The target is a DUF35 domain-containing protein from Pseudacidovorax, or possibly one domain of it.

Target sequence: MPWLDACAQSALTYGHCAACGKAHFYPRPHCPHCHASDTGRATSAGIGAIYSWTTVHSKAASYTLAYVRLEEGFTMLTHLVGDPPVDGWHVGLSVVLGWVVTANGQNMPVFQQNRTNKEQAA

Starting minibinder sequence: SDLEEIIKEVFKEMGFDVDEEFSEEEEEELEKIIEEVKKEVEDEEDFVPLLTMKLVEMFGENERLLDKFGDPEIFLFFMAQFAELLQEKLS

Co-folded model of the target and the binder:
Amino acid sequence: MPWLDACAQSALTYGHCAACGKAHFYPRPHCPHCHASDTGRATSAGIGAIYSWTTVHSKAASYTLAYVRLEEGFTMLTHLVGDPPVDGWHVGLSVVLGWVVTANGQNMPVFQQNRTNKEQAA
Amino acid sequence: SDLEEIIKEVFKEMGFDVDEEFSEEEEEELEKIIEEVKKEVEDEEDFVPLLTMKLVEMFGENERLLDKFGDPEIFLFFMAQFAELLQEKLS
């Protein structure tokens, strides 16, 4: 899968539609918004903001999961990793792309707080 | 409901057969989640994101279901594709 191959190179790709101008998460032959076939692929800068989030607790671990809206205009589900900000995760918090390697060796995108935007928080 | 059948159809196209994978209790929970989202959503554009987050919570709190994906990031990739395909079918 080209999306997974790009992840192996630490590149998050997404789809865009030349007909309607909107981005979508997964590159596909037809735009999920307007159904036109004038679609392409691009690489995200990996900067976005939390759209919604939740923390789930399983017997094995707790996971903080979020919808993140990327600056390119697409939204994706992801794992929020690292320490939360002092006042906790919140909608609109700036987050940046990171990477983890799964048990099977697949490099997968994750997001973490953007510490550059936090330099004045205190 | 027609919406429940569409959701199951998207899962099945992605290789997850809800009729085989869910217990009766989990199917009942799916039905409850669908009804909760219908009542809770104010803008129709938020329906799929809200539904998907509630399903992510359901799977994430159920070790049996979550373990089928191995890693949380693989599970979230699966659910992100589910959300986009569902949005396409509903639009």
């Amino acid at each position: 899968m080209p999306w997974l191959d790009a992840c192996a190179q630490s590149a998050l790709t997404y789809g865009h539609c030349a007909a309607c101008g909107k981005a979508h998460f997964y590159p596909r032959p037809h735009c999920p918004h307007c159904h036109a076939s004038d679609t392409g692929r691009a690489t995200s800068a990996g900067i976005g903001a939390i759209y919604s989030w939740t923390t789930v607790h399983s017997k094995a671990a707790s996971y903080t999961l979020a919808y993140v809206r990327l600056e390119e205009g697409f939204t994706m589900l992801t794992h929020l990793v690292g320490d939360p900000p002092v006042d906790g995760w919140h909608v609109g918090l700036s987050v940046v792309l990171g990477w983890v390697v799964t048990a099977n060796g697949q490099n997968m995108p994750v997001f973490q707080q953007n510490r550059t935007n936090k330099e004045q928080a205190a | 409901s027609d919406l429940e059948e569409i959701i199951k159809e998207v899962f099945k196209e992605m290789g997850f057969d809800v009729d085989e994978e869910f217990s009766e209790e989990e199917e009942e929970e799916l039905e409850k989640i669908i009804e909760e989202v219908k009542k809770e959503v104010e803008d129709e554009e938020d329906f799929v994101p809200l539904l998907t987050m509630k399903l992510v919570e359901m799977f994430g709190e159920n070790e049996r279901l979550l373990d089928k994906f191995g890693d949380p990031e693989i599970f979230l990739f699966f659910m992100a594709q589910f959300a986009e395909l569902l949005q396409e079918k509903l639009s």

All structures and binding effects described here are predicted by computation, not measured.

Round 1 applies p.Pro49Met/p.Met53Leu to the binder's helix 3, where Pro49 touches target Tyr67 and Met53 lies against target Trp53, Thr54 and Tyr67. Predicted binding is much weaker, so the starting design remains the running best. Met49 adds target Tyr51, but Leu53 keeps only Thr54. The shorter, branched leucine probably cannot reach the aromatic rings that methionine does.

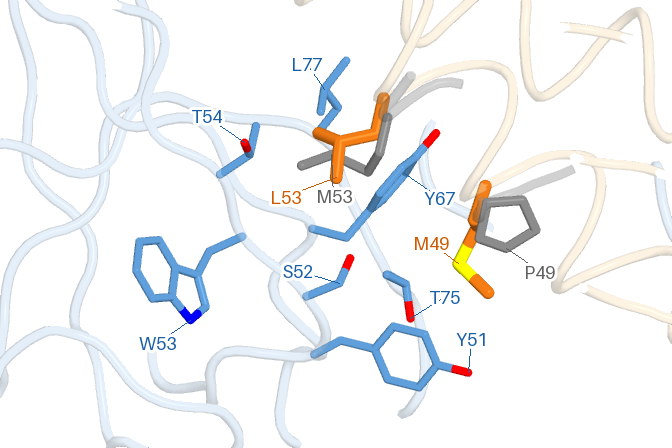
Binder replacements p.Pro49Met/p.Met53Leu near target Tyr51, Trp53 and Tyr67, with old side chains gray, new ones orange and target residues blue. Dashes in these pictures mark polar contacts in a single prediction; a bond that most other predictions lack is treated as absent in the text.

Round 2 tests p.Glu57Phe/p.Asp71Glu. Glu57, in helix 3, hydrogen-bonds to target Thr54 and touches target Val56; loop residue Asp71 meets target Thr102 and bonds to the Ala103 backbone. The predicted effect is strongly negative. The binder cannot be placed reliably, leaving no contacts to explain the loss.

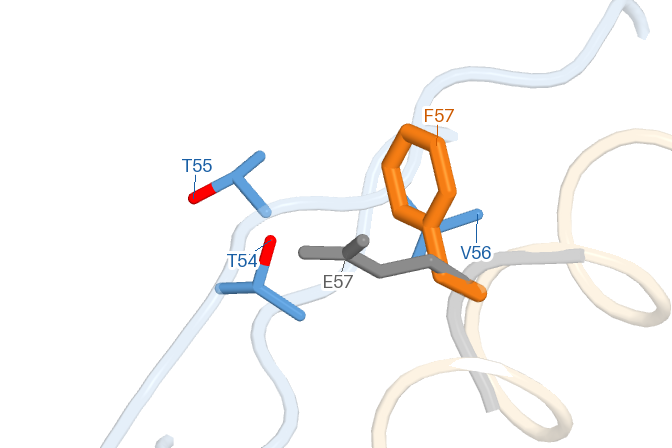
Binder replacement p.Glu57Phe beside target Thr54, Thr55 and Val56.

In round 3, p.Met53Thr/p.Ala83Trp changes the methionine against target Trp53, Thr54 and Tyr67, and a helix 5 alanine that grazes Tyr67. This is a far poorer predicted binder, with no dependable bound arrangement. Lost methionine packing or crowding by tryptophan could be responsible.

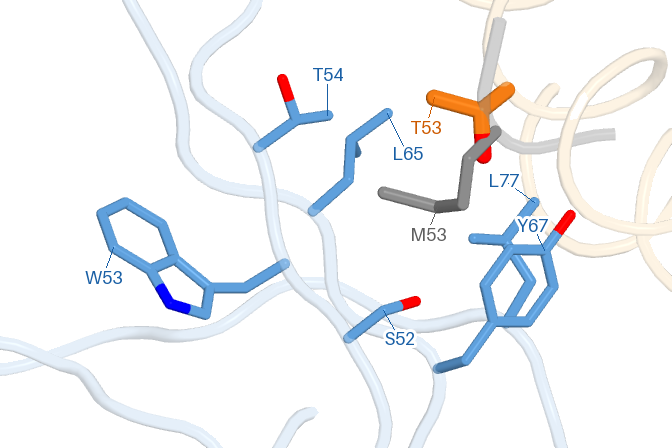
Binder replacement p.Met53Thr with target Trp53, Thr54 and Tyr67.

Round 4 introduces p.Pro49Met/p.Glu84Met. Pro49 rests on target Tyr67. Glu84, in helix 5, touches target His24, Phe25 and Pro32, bonds to the Phe25 and Tyr26 backbone, and forms a salt bridge with Arg28. The modelled interface improves, and this design becomes the running best. Met49 spans target Tyr51, Tyr67 and Thr75, Met84 settles against target Tyr26, and the binder shifts, bringing its Leu66 onto target Val56 and Ser58. Flexible, nonpolar methionines plausibly suit these tyrosine surfaces, though neither earns separate credit. The result also points to Leu53 as the problem in round 1.

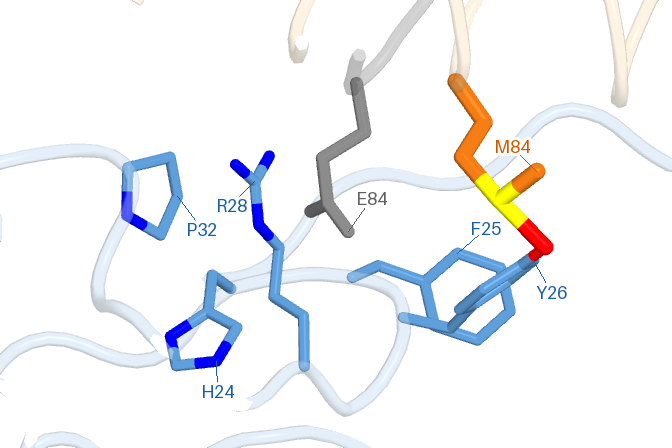
Binder replacement p.Glu84Met among target Phe25, Tyr26, Arg28 and Pro32.

Round 5 adds p.Glu31Arg/p.Ala83His. Glu31, in helix 2, has no lasting target contact, and Ala83 only brushes target Tyr67. Predicted binding is stronger, and both replacements join the running best. His83 lies against Tyr67 and hydrogen-bonds to it, while binder Gln87 gains a hydrogen bond to target Arg28. Since Arg31 makes no persistent contact either, histidine's compact polar ring is the likelier contributor.

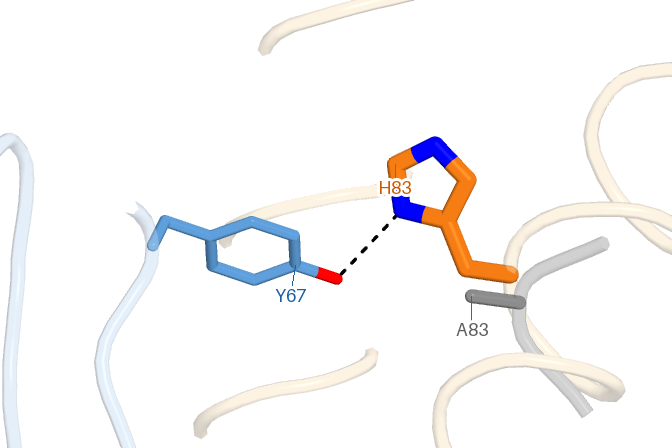
Binder replacement p.Ala83His next to target Tyr67.

Round 6 makes p.Phe75Lys/p.Gln87His in helix 5. Phe75 leans on target Tyr63, while Gln87 bonds to target Arg28 and touches Pro32. The modelled interface deteriorates sharply, and the pair is dropped. Neither new residue holds a contact, and the binder shifts, its Val56 and Glu57 leaving target Thr54. Charged lysine is probably a poor substitute for a ring beside Tyr63, although His87 may contribute.

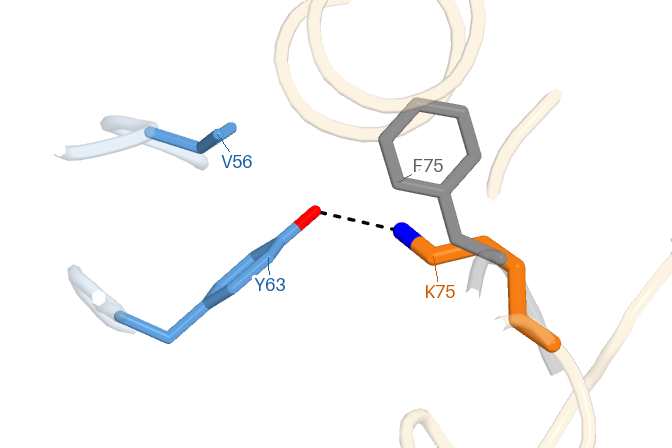
Binder replacement p.Phe75Lys near target Val56 and Tyr63.

In round 7, p.Phe75His/p.Met84Ile alters the residues lying against target Tyr63 and Tyr26, respectively. Predicted binding is essentially unchanged, and the running best stands. His75 retains Tyr63 and adds a hydrogen bond to it, and Ile84 still meets Tyr26. A similar-sized ring and another nonpolar chain appear adequate, but the extra bond brings no evident gain.

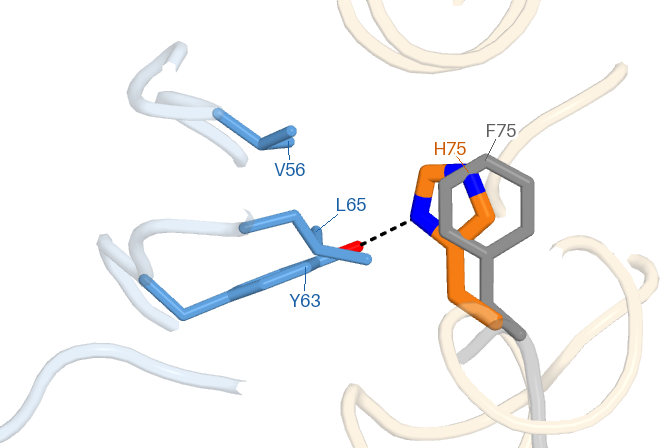
Binder replacement p.Phe75His with target Val56, Tyr63 and Leu65.

Round 8 tries p.Asp46Gln/p.Leu66Ile. Asp46, in helix 3, hydrogen-bonds to target Tyr51; Leu66, in helix 4, contacts target Val56 and Ser58. The predicted effect is neutral, so neither is kept. Gln46 only skims Tyr51, Ile66 preserves leucine's contacts, and binder Glu88 gains a salt bridge to target Arg28. The lost hydrogen bond is apparently minor or compensated.

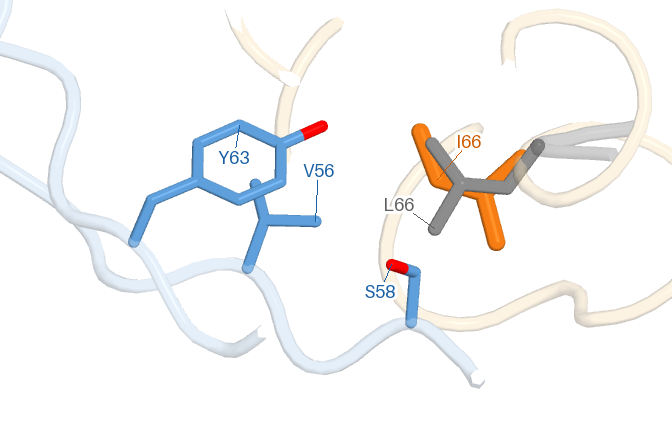
Binder replacement p.Leu66Ile beside target Val56 and Ser58.

Round 9 brings p.Glu57Leu/p.Met79Phe. Glu57 now rests against target Thr54, and Met79, in helix 5, grazes target Leu77. The variant is a poorer predicted binder and is set aside. Leu57 scarcely reaches Thr54, and Phe79 engages Leu77 no better than methionine. The added hydrophobic surface seems to find little to cover.

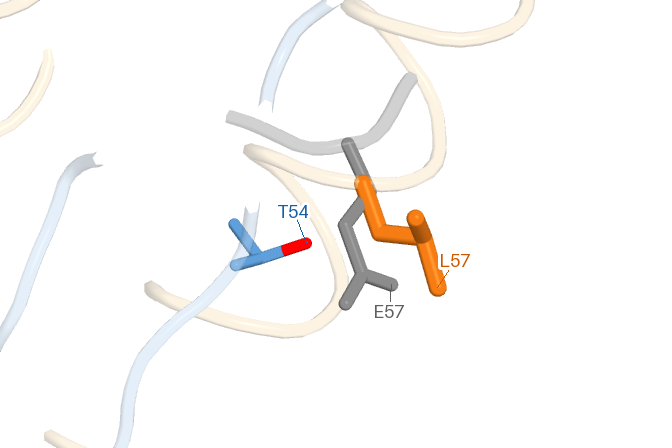
Binder replacement p.Glu57Leu next to target Thr54.

Round 10 places p.Glu45Asp/p.Val56Ile in helix 3. Glu45 brushes target His33, and binder Val56 contacts target Thr54 and Leu65. Predicted binding holds level, leaving the running best in place. Asp45 remains marginal, while Ile56 also reaches target Leu77. There appears to be room for another methyl group, without clear benefit.

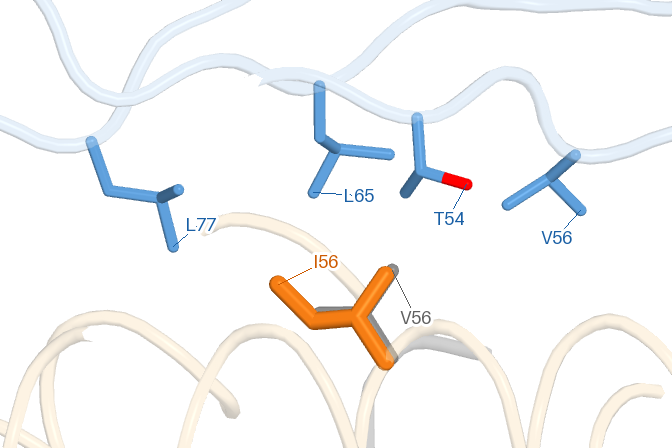
Binder replacement p.Val56Ile among target Thr54, Leu65 and Leu77.

Round 11 puts p.Glu73Asp/p.Ala80Ile into helix 5, where Glu73 touches target Thr102 and Ala80 lightly meets target Tyr26 and Leu77. Predicted binding is far weaker, and both are discarded. Asp73 adds target Met108, and Ile80 contacts target Trp3, Phe25 and Leu77. However, binder Met53, Val56 and Gln87 lose their links to target Trp53, Thr54 and Arg28, respectively. Bulk at position 80 may lever established contacts apart.

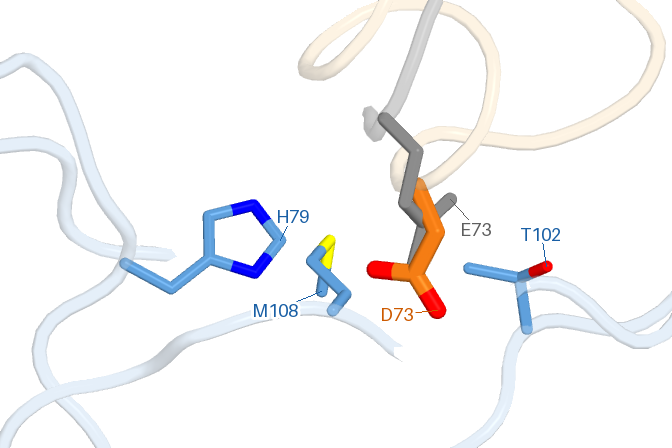
Binder replacement p.Glu73Asp near target His79, Thr102 and Met108.

Round 12 examines p.Met49Gln/p.Phe75Tyr. Met49 covers target Tyr51, Tyr67 and Thr75, and Phe75 contacts target Tyr63. The predicted effect is negative, so the running best stays. Gln49 loses Tyr51, whereas Tyr75 keeps Tyr63 and adds target Leu65. A polar amide probably suits the tyrosine patch less well than methionine, though the new hydroxyl at position 75 could also carry a cost.

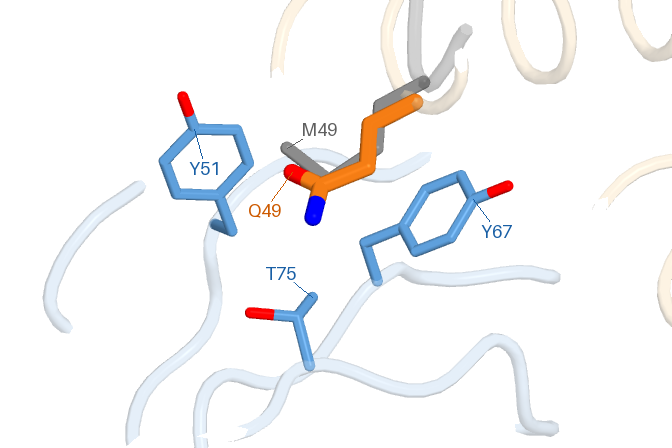
Binder replacement p.Met49Gln with target Tyr51, Tyr67 and Thr75.

In round 13, p.Asp46Glu/p.Leu66Val changes the aspartate bonded to target Tyr51 and the leucine against target Val56 and Ser58. The result is a comparable predicted binder and is not adopted. Glu46 hardly reaches Tyr51, Val66 keeps leucine's partners, and binder Gly60 and Asp67 gain hydrogen bonds to the target backbone at His57 and Lys59. The smaller valine may let this stretch approach more closely.

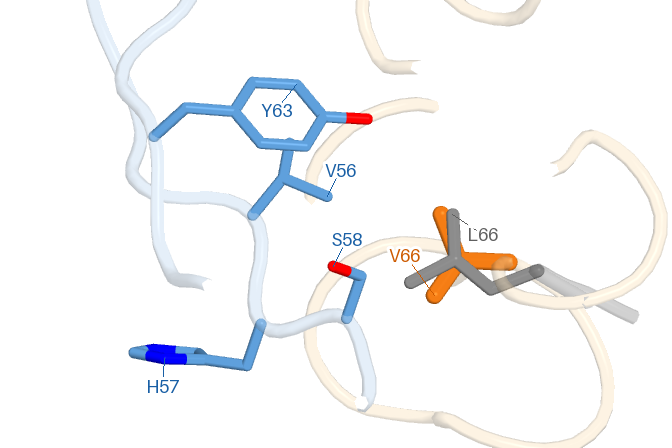
Binder replacement p.Leu66Val beside target Val56, His57 and Ser58.

Round 14 tests p.Met53Phe/p.Met79Val. Met53 nestles among target Ser52, Trp53, Thr54, Ala66 and Tyr67, while Met79 skims target Leu77. The modelled interface deteriorates, and the pair is rejected. Phe53 adds target Leu65 and Leu77, and Val79 also engages Leu77, but binder Val56 and Glu57 lose target Thr54. The rigid ring may displace its neighbours where methionine can bend to fit.

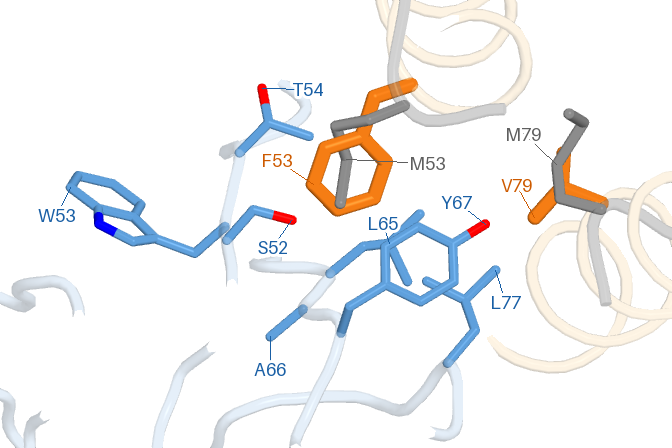
Binder replacements p.Met53Phe/p.Met79Val among target Trp53, Thr54, Leu65, Tyr67 and Leu77.

Round 15 applies p.Glu73Val/p.Leu76Gln. Glu73 touches target Thr102, and Leu76, also in helix 5, sits on the target's strand residues Leu65, Leu77, Thr78 and His79. Predicted binding is about the same, and the running best is retained. Val73 adds target Met108. Gln76 stays against Leu65, Thr78 and His79 and hydrogen-bonds to the Leu77 backbone, which may offset the cost of burying an amide.

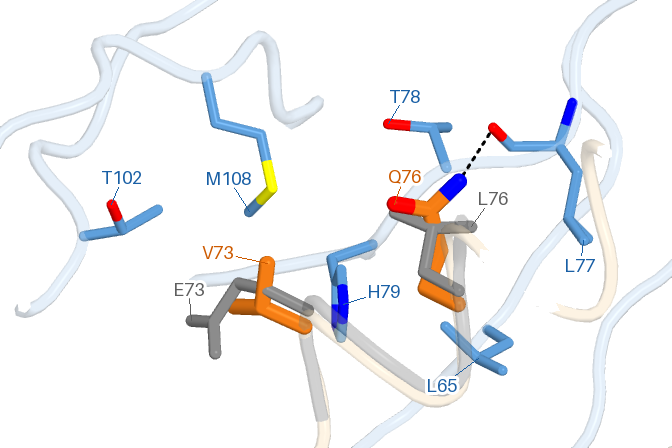
Binder replacements p.Glu73Val/p.Leu76Gln with target Leu65, Leu77, His79, Thr102 and Met108.

In round 16, p.Glu57Tyr/p.Leu76Asn replaces the glutamate on target Thr54 and the leucine on target Leu65, Leu77, Thr78 and His79. The predicted effect is strongly negative, and neither carries forward. Tyr57 only grazes Thr54, and Asn76 loses Leu77 and Thr78. Asparagine may be too short to make glutamine's backbone bond, although either replacement could drive the loss.

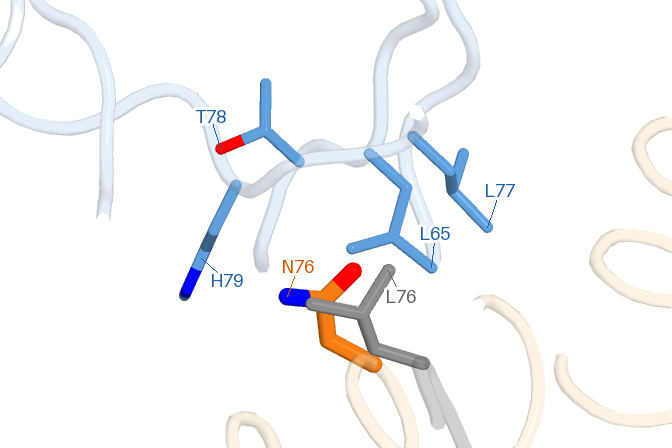
Binder replacement p.Leu76Asn near target Leu65, Leu77, Thr78 and His79.

Round 17 combines p.Leu76Met/p.Glu88Lys. Leu76 occupies that same strand surface, while Glu88, further along helix 5, has no stable target partner. Predicted binding is weaker, so the running best stands. Met76 keeps all of leucine's partners, and Lys88 finds none. The contacts do not explain the decline, though a positive charge near target Arg28 could be unfavorable.

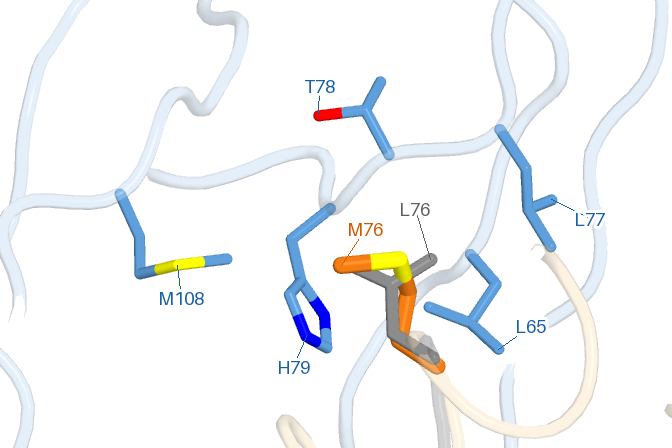
Binder replacement p.Leu76Met among target Leu65, Leu77, Thr78 and His79.

Round 18 tries p.Leu66Val/p.Gln87Leu. Leu66 meets target Val56 and Ser58, and Gln87 bonds to target Arg28 and touches Pro32. The modelled interface fares about equally, and the pair is not kept. Val66 preserves its contacts, and the bonds to the target backbone at His57 and Lys59 reappear, while Leu87 disengages. Gln87's contacts thus seem dispensable or replaceable, making Lys75 the stronger suspect in round 6.

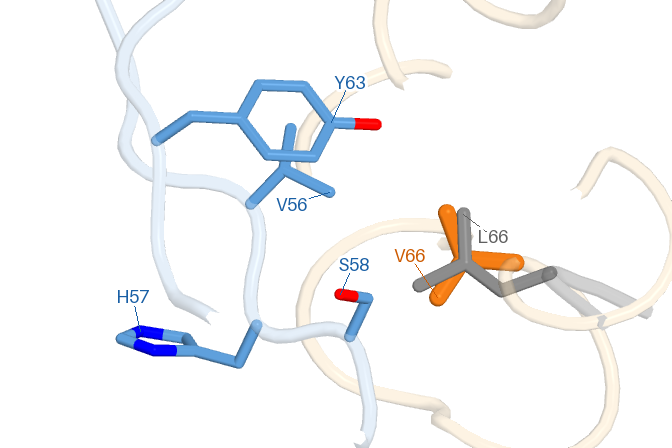
Binder replacement p.Leu66Val with target Val56, His57, Ser58 and Tyr63.

Round 19 introduces p.Asp46Asn/p.Ala80Tyr. Asp46 bonds to target Tyr51, and Ala80 brushes target Tyr26 and Leu77. This variant is a much poorer predicted binder and is discarded. Asn46 preserves the bond. Tyr80 contacts target Leu77, Thr78, Met108 and Pro109, hydrogen-bonding to Thr78 and the backbone of His79 and Pro109. Yet binder Met49 loses target Thr75, and Gln87 loses its bond to target Arg28. As in round 11, a larger residue at position 80 seems to gain local contacts at the expense of overall fit.

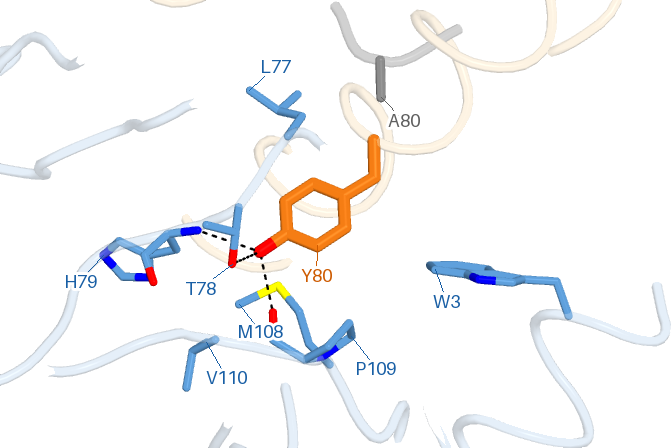
Binder replacement p.Ala80Tyr among target Leu77, Thr78, His79, Met108 and Pro109.

The overall best is the round 5 design, carrying p.Glu31Arg/p.Pro49Met/p.Ala83His/p.Glu84Met. It is a far better predicted binder than the starting design, and its interface is modelled with confidence.

Final sequence: SDLEEIIKEVFKEMGFDVDEEFSEEEEEELRKIIEEVKKEVEDEEDFVMLLTMKLVEMFGENERLLDKFGDPEIFLFFMAQFHMLLQEKLS

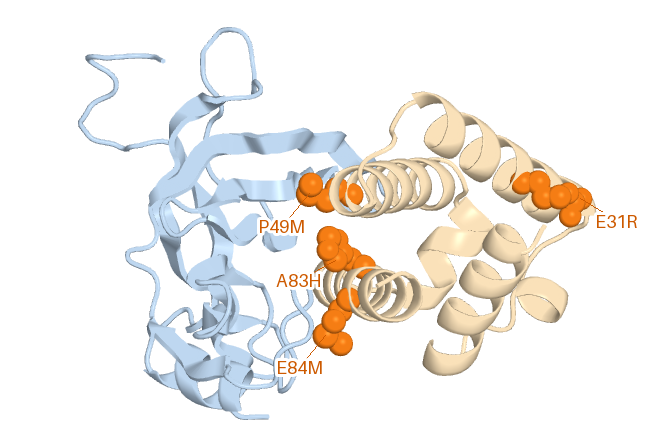
The whole final complex, with the target pale blue, the binder pale orange and side chains that differ from the start as orange spheres.

The predictions favor a binder whose helices 3 and 5 cover the target's strands and aromatic side chains with closely fitting, mostly nonpolar residues. Because replacements come in pairs, individual preferences are inferences. In helix 3, flexible methionines are favored at position 49, across target Tyr51 and Tyr67, and at 53, against target Trp53 and Tyr67. Valine or isoleucine suits 56, with glutamate retained at 57. In helix 5, the favored residues are phenylalanine or histidine at 75 for target Tyr63, leucine or glutamine at 76 for target Leu65 and Leu77, a small alanine at 80, histidine at 83 to bond with target Tyr67, and methionine or isoleucine at 84 for target Tyr26. Binder Thr52, Pro72 and Phe77 also line the interface but are untested. Position 66 accepts leucine, isoleucine or valine, and positions 46, 73 and 87 allow some variation.

The predictions disfavor shorter or aromatic residues at binder position 53, large hydrophobic ones at 57, lysine at 75, asparagine at 76 and bulk at 80. Above all, they favor preserving the fit of both helices over adding contacts at a single site.